# Sequence changes in a minibinder against MjaVIP

## The starting interface

The starting design is an 83-residue minibinder that lays its first and third helices against MjaVIP, a putative type II restriction enzyme from Methanocaldococcus jannaschii. All structures here, and all judgements of whether an edit strengthens, weakens or maintains binding, are computed rather than measured.

Starting design: SEEEKKIEELLKKAEELLWEAEELAKKGDYEEAIKELEEAVKLLEEALKIAKELGNEELAKLVEFLLLLVEYLIEKIKKKLEE

Target: MLHFGGFIMEINHISKILEKEREEYIRNKVEEYLKQGFSKDDAVNKANQSWRTYIGHRIQDVIYNLLKKFLKDSGLKVTTDKALNNRNLPEELDKVKRLIAINYGEYLFLPDADVIVYKVENNDIKIIAIISVKNSFRERRFETTYWKLKLKESPVTSHIKVFLATPDKDNEISYKCPNGKPKKMRIILEYELDGIYFLKEDFEETEKAKHFGKIVEDIIEISKKL

Structure prediction before any mutation:
């Protein structure tokens, strides 16, 4: 297991660290849009919009790569919902997809599970956890809880832990109300999910609300009980 | 592969330097901590070069993040020196 000591604490700041990429990204995107014939003002606006999409995917990619690296020596495998949506799946990933998919009559849908952790034992696949990565909660604020509830409906998926990883950019679940009580969204998310892992320092720790640096240890412990 | 084993060794050495830098920073030895982190940058830059030569985009993106993390740590320690 890889431990960076104090760097585990700095991994909590993934989004802040990745902001260092913004200036070069915007410059390159503005140049790209100018070559396409956009005005400078339009190119800048499009580049800023592109950055918002890019940084969301970039945070997910970092989380995926860190978990894949750190969980490997514990015999745990990591994939993504994006990888499971490919048409030419290896047999192992096709099994993962079928084990996590939710049935809506004639249709099967994957939950919103940016990162999926599983293990393989004697050709059997056991899904351990899914991690949803949310930068803010302006839209789709309870989508992750919906997927947790759907997974609980079936005995074959009810064991799957559902985690939320978030920088909570707008302090919507990390900060308390003025009267000192947790915000309603925090209460509901913490109650329904198996854990919330913050990509920031400024929040109250609880049994389910933790620093992101704790997620590797927690997943390993869960995998031992399955 | 031999190249992937070399990257793993470089990452392990970089991890050791980061651990040493943290201990130095706890003692207030900020200039020495920065020197250790700058050496870690060199190791990570070598790892990134090899990852790109292999076409291993996943590993390259991980190392790129680790470089940003170490640079963030250097900036943080430099601010403490100015205080």
């Amino acid at each position: 297991m890889l431990h960076f000591g104090g760097f585990i604490m700095e991994i909590n700041h993934i989004s802040k660290i990745l902001e260092k990429e913004r200036e070069e990204y915007i410059r390159n995107k503005v140049e790209e849009y100018l070559k396409q014939g956009f005005s400078k003002d339009d190119a800048v606006n499009k580049a800023n919009q592109s950055w918002r999409t890019y940084i969301g995917h970039r945070i997910q990619d970092v989380i995926y790569n860190l978990l894949k690296k750190f969980l490997k020596d514990s015999g745990l495998k990591v994939t993504t919902d994006k990888a499971l949506n490919n048409r030419n799946l290896p047999e192992e990933l096709d099994k993962v997809k079928r084990l996590i998919a939710i049935n809506y009559g004639e249709y099967l849908f994957l939950p919103d599970a940016d990162v999926i952790v599983y293990k393989v034992e004697n050709n059997d696949i056991k899904i351990i956890a899914i991690i949803s990565v949310k930068n803010s909660f302006r839209e789709r604020r309870f989508e992750t809880t919906y997927w947790k509830l759907k997974l609980k409906e079936s005995p074959v998926t009810s064991h799957i832990k559902v985690f939320l990883a978030t920088p909570d950019k707008d302090n919507e679940i990390s900060y308390k109300c003025p009267n000192g009580k947790p915000k309603k969204m925090r209460i509901i998310l913490e109650y329904e999910l198996d854990g919330i892992y913050f990509l920031k320092e400024d929040f109250e720790e609880t049994e389910k609300a933790k620093h992101f640096g704790k997620i590797v240890e927690d997943i390993i412990e869960i995998s031992k009980k399955l | 592969s031999e190249e992937e084993k070399k990257i793993e060794e470089l990452l392990k050495k970089a991890e050791e330097l980061l651990w040493e830098a943290e201990e130095l920073a706890k003692k207030g030895d900020y200039e020495e901590a920065i020197k250790e982190l700058e050496e870690a940058v060199k190791l990570l830059e070598e790892a990134l070069k090899i990852a790109k030569e292999l076409g291993n985009e996943e590993l390259a993106k991980l190392v790129e993040f680790l470089l940003l993390l170490v640079e963030y740590l250097i900036e943080k320690i430099k601010k403490k020196l100015e205080e």

On binder helix 1, Glu15, Leu18, Trp19 and Glu22 meet the target's N-terminal segment, from Leu2 to Phe7. On helix 3, Phe65 sits in a hydrophobic patch formed by target Ile14, Ile17, Leu18 and Val62, with binder Leu62, Leu69 and Tyr72 alongside. Binder Glu8, Glu58 and Lys76 form salt bridges with target Lys69, Lys68 and Glu10, respectively.

## The flank of helix 3 and the face of helix 1

The first mutant, E64W, replaces a helix 3 glutamate that only grazes target Arg58. It ranks level with the starting design and is not kept. The tryptophan lies against target Glu21 and Arg58, but covering these charged residues appears to offer no net gain.

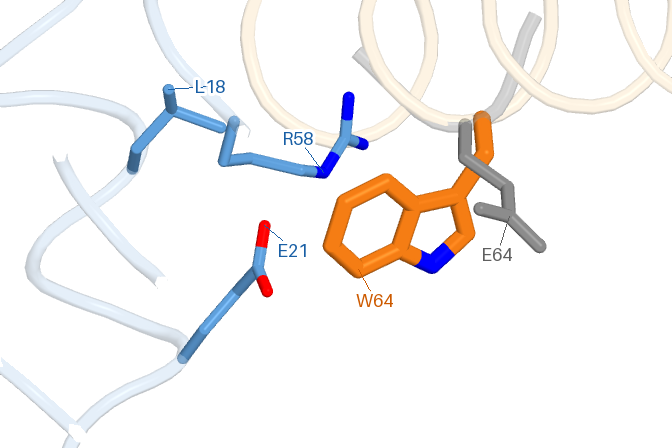
E64W beside target Leu18, Glu21 and Arg58, with the old side chain in gray, the new one in orange and target residues in blue. In every panel, a dashed line is a polar contact in that particular model; the text goes by what most predictions agree on, which may be fewer bonds.

W19K removes the helix 1 tryptophan that rests on target Phe4 and Gly5. This mutant is predicted to bind better and becomes the best design so far. Lys19 has no persistent partner on the target, so the contacts do not explain the gain.

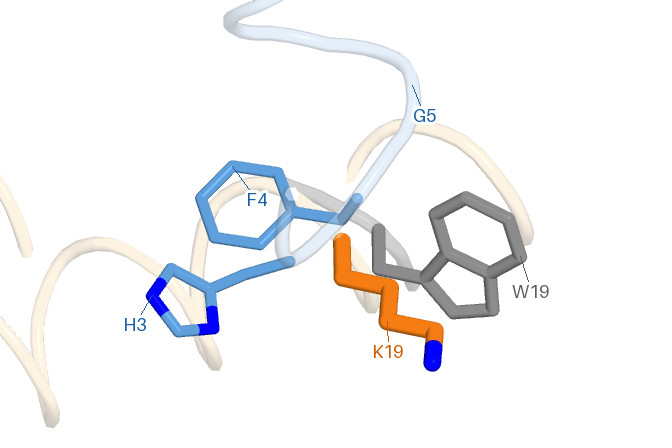
W19K near target His3, Phe4 and Gly5.

In L11M/E15D/E58D/A60I, binder Leu11 and Ala60 start without stable contacts, whereas Glu15 meets target His3 and Lys69, and Glu58 meets target Tyr64 and Lys68. The ranking is essentially unchanged, and the edits are set aside. In a shifted pose, Met11 reaches target Lys69 and Asp15 hydrogen-bonds to the backbone of target Phe7, while Asp58 retains little contact. Gains on one helix may offset losses on the other.

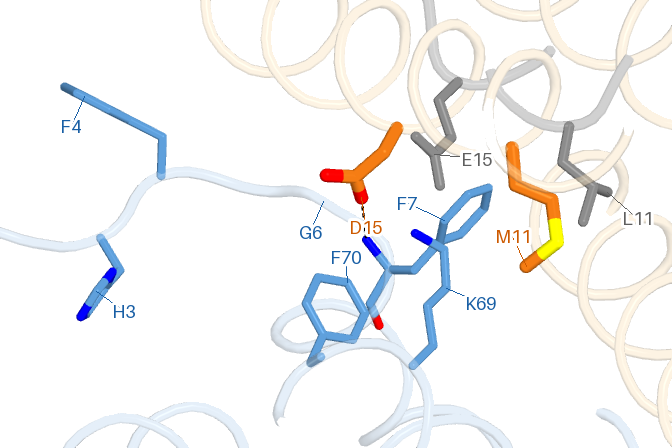
E15D and L11M with target His3, Phe4, Gly6, Phe7, Lys69 and Phe70.

E58D alone shortens the glutamate that hydrogen-bonds to target Tyr64 and pairs with target Lys68. It comes out slightly behind in the prediction, so Glu58 stays. Aspartate preserves the salt bridge but loses the tyrosine, suggesting that the longer side chain is needed to reach both.

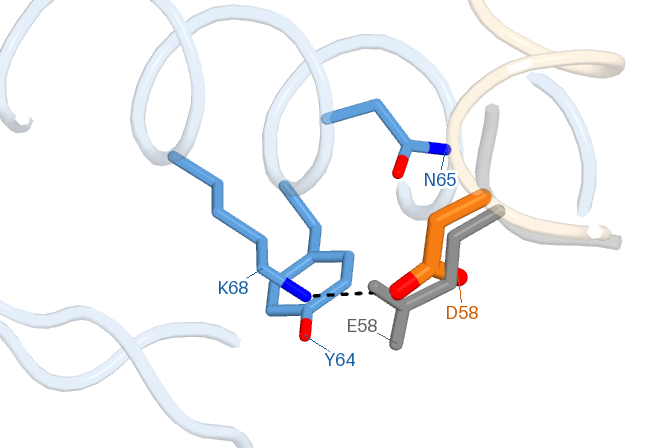
E58D beside target Tyr64, Asn65 and Lys68.

## The hydrophobic patch and its border

K19W/L62I/F65W alters binder Lys19, which has no regular contact, Leu62, which touches target Asn65 and Lys69, and Phe65 in the hydrophobic patch. The mutant ranks worse and is dropped. Ile62 keeps the same partners and Trp19 finds none, while Trp65 gains target Ile11 and Leu66 but loses Leu18. The pose moves, separating binder Glu58 from target Tyr64. The larger ring at position 65 may be responsible, although its effect is not isolated.

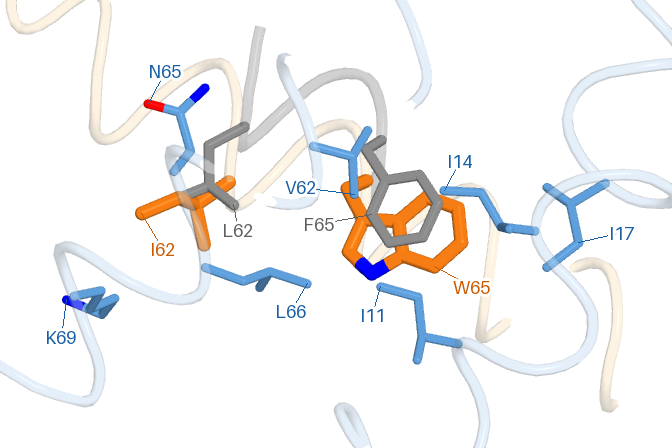
F65W and L62I among target Ile11, Ile14, Ile17, Val62, Asn65, Leu66 and Lys69.

E15F/K61N/Y72Q replaces Glu15 and Lys61, salt-bridged to target Lys69 and Asp61, and Tyr72, which lies along target Lys16 and Ile17. It is predicted to bind worse, and the best design so far stands. Phe15 touches target Phe7 and Phe70, Asn61 hydrogen-bonds to target Asp61, and Gln72 to the backbone of target Ile17. These contacts may be a poor exchange for the charge pairs and the tyrosine ring.

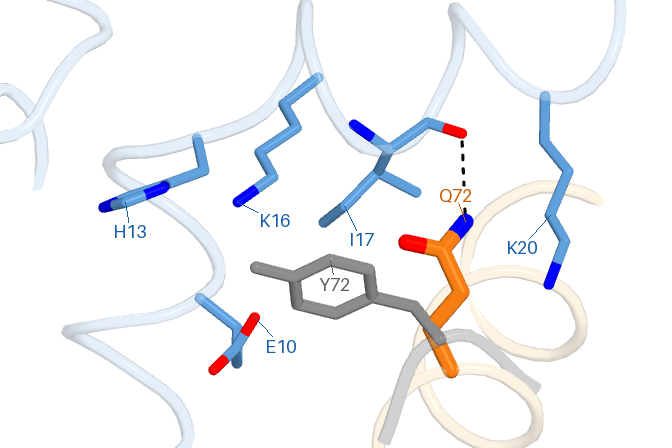
Y72Q with target Glu10, His13, Lys16, Ile17 and Lys20.

## The target's N-terminal segment

E4D/L11M/E15D/L68K changes binder Glu4 and Leu11, both without stable contacts, Glu15, which meets target His3 and Lys69, and Leu68, which leans on target Glu21. The mutant ranks far better, and all four edits are carried forward.

The binder shifts, and Asp15 hydrogen-bonds to the backbone of target Gly5, Gly6 and Phe7. These residues begin a helix, where exposed amide groups suit a short, negatively charged side chain. Met11 spans target Phe4 and Lys69, Lys68 forms a salt bridge with target Glu21, and Asp4 stays unengaged. Because L11M and E15D brought no gain in the earlier combination, any benefit from them probably depends on the accompanying residues and the pose.

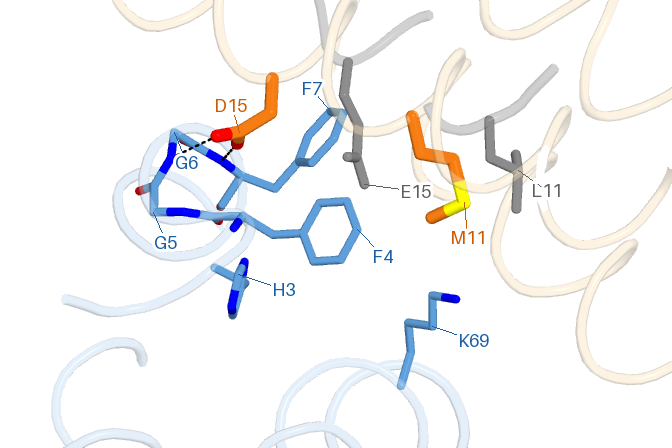
E15D and L11M with target His3 through Phe7 and Lys69.

D15L exchanges the aspartate bonded to that backbone for a nonpolar residue of similar size. It comes out far behind in the prediction, and Asp15 is retained. Leucine touches target Phe4, Phe7 and Ile8, but the hydrogen bonds vanish and the binder moves, taking Met11 away from its partners. Capping the target helix thus seems to hold helix 1 in place.

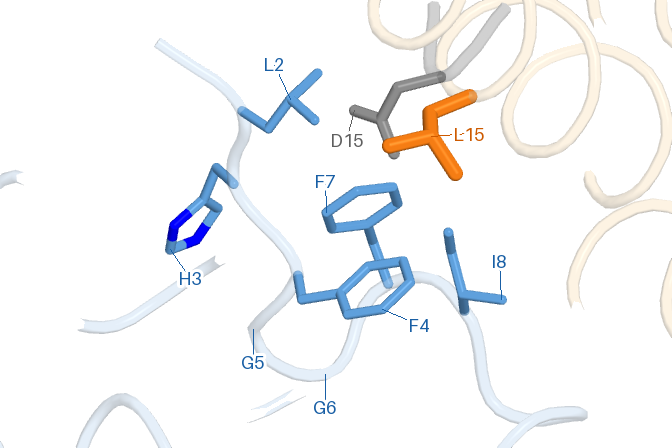
D15L along target Leu2 through Ile8.

M11L restores leucine where methionine touches target Phe4 and Lys69. This reversion ranks worse and is not adopted. Leu11 reaches only Phe4, and binder Lys12 and Glu22 lose contact with target Phe4 and Met9, respectively. Methionine's longer reach appears useful in this background.

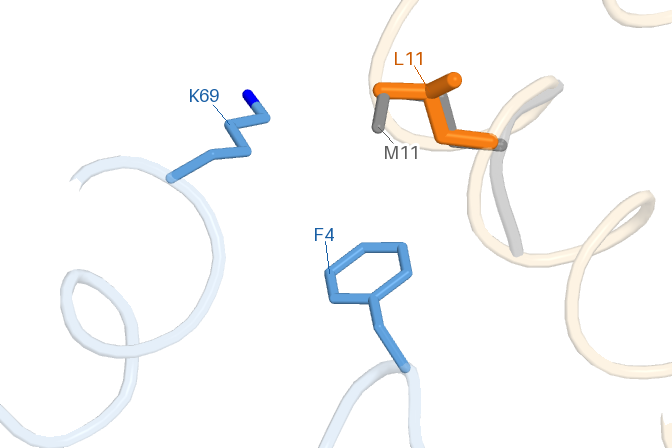
M11L with target Phe4 and Lys69.

M11L/K19W/V70L/E71K repeats that reversion and also replaces binder Lys19, now against target Gly5 and Gly6, Val70, which brushes target Phe7, and the unengaged Glu71. The mutant is predicted to bind far worse and is discarded. The prediction cannot place it reliably on the target, so contacts offer no explanation.

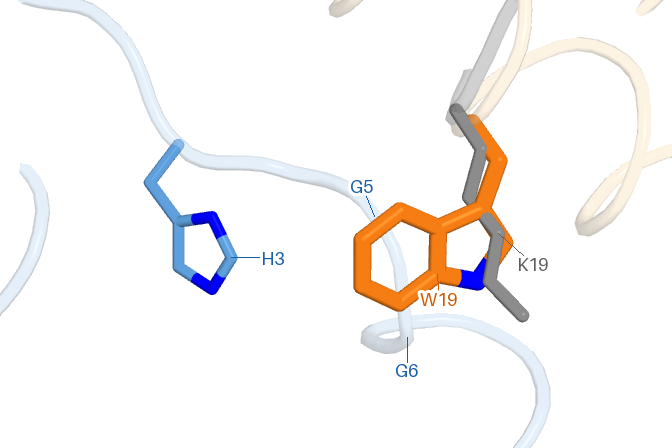
K19W near target His3, Gly5 and Gly6, with the old binder laid onto the new pose.

K19W/A60I/E71K/K76E again replaces the lysine beside the target glycines, together with Ala60 and Glu71, which lack stable contacts, and Lys76, which skims target His13. It comes out slightly ahead in the prediction and becomes the best design so far. Trp19 covers both glycines and extends to target Met9, while the other new residues have no lasting partners. The added packing may help, but no single edit can be credited.

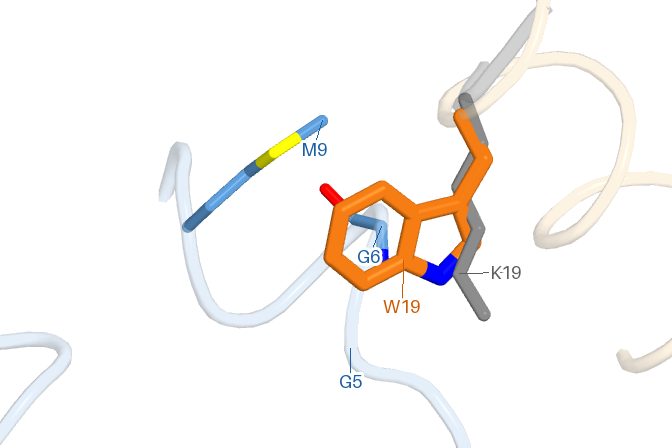
K19W beside target Gly5, Gly6 and Met9.

D4E/M11L/W19K edits the unengaged Asp4, the methionine on target Phe4 and Lys69, and the tryptophan over target Gly5, Gly6 and Met9. It ranks about the same and is not carried forward. Leu11 loses target Lys69 and Lys19 loses target Met9, so neither contact seems essential here. The contacts do not show why Leu11 is tolerated now when it was costly earlier.

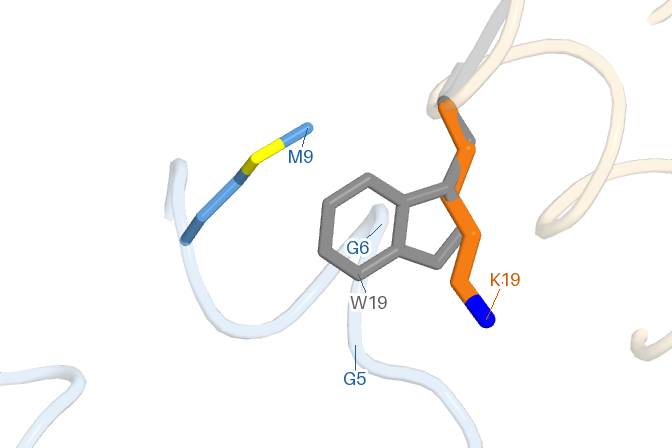
W19K with target Gly5, Gly6 and Met9.

## The middle of helix 3 and its neighbours

F65V puts a small, branched side chain in place of the ring lying among target Ile14, Ile17, Leu18, Val62 and Leu66. The mutant ranks far worse, and Phe65 remains. No dependable arrangement of the complex emerges, plausibly because valine is too short to fill the patch and is also less favorable in a helix.

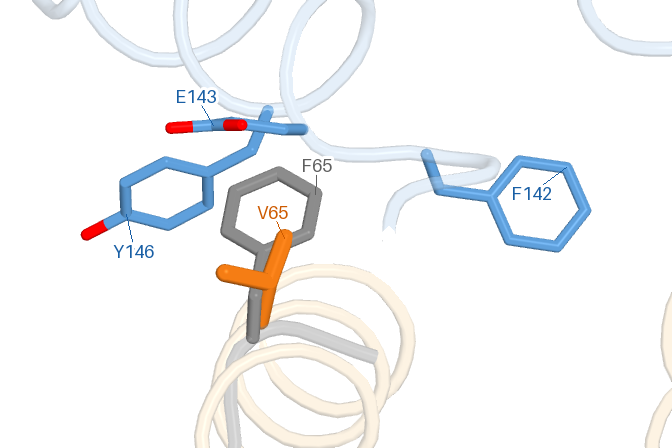
F65V with target Phe142, Glu143 and Tyr146, with the old binder laid onto the new pose.

D4E/M11L/V70L changes Asp4, still without a partner, Met11, against target Phe4 and Lys69, and Val70, at the edge of target Phe7. Predicted binding is about equal, and the edits are not kept. Leu70 makes fuller contact with Phe7 as binder Leu69 loses it, which may amount to an even trade. Leu11 again touches only target Phe4.

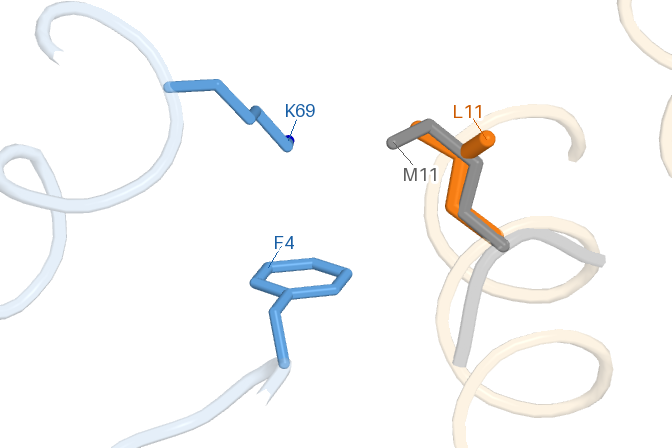
M11L beside target Phe4 and Lys69.

## The interface as a whole

The best design overall carries E4D/L11M/E15D/A60I/L68K/E71K/K76E, with position 19 back at its original tryptophan. It ranks far better than the starting design, and its interface is predicted with confidence.

Final design: SEEDKKIEELMKKADELLWEAEELAKKGDYEEAIKELEEAVKLLEEALKIAKELGNEELIKLVEFLLKLVKYLIEEIKKKLEE

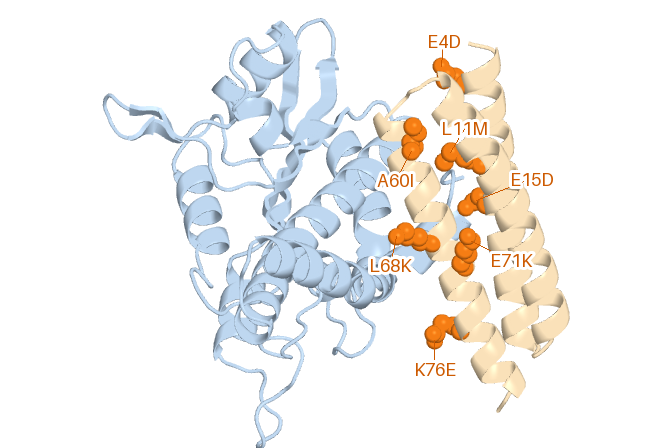
The final complex, with the target in pale blue, the binder in pale orange and side chains that differ from the start as orange spheres.

The predictions favor a binder with two anchors: an aspartate at position 15 to cap the backbone of target Gly5 to Phe7, and a phenylalanine at position 65 to fill the hydrophobic patch. Around them, Glu58 is slightly preferred to aspartate, apparently because it reaches both target Tyr64 and Lys68. Binder Lys61 and Lys68 complement target Asp61 and Glu21, and Tyr72 covers target Ile17 and its neighbours, although none of these three is tested alone. Methionine at position 11 is the safer choice, though leucine is sometimes tolerated, and the preference between tryptophan and lysine at position 19 seems to depend on the background.

The clearest changes to avoid are a nonpolar residue at position 15 and a small one such as valine at position 65. Tryptophan at 65 is also suspect, and added bulk at position 64 brings no predicted benefit.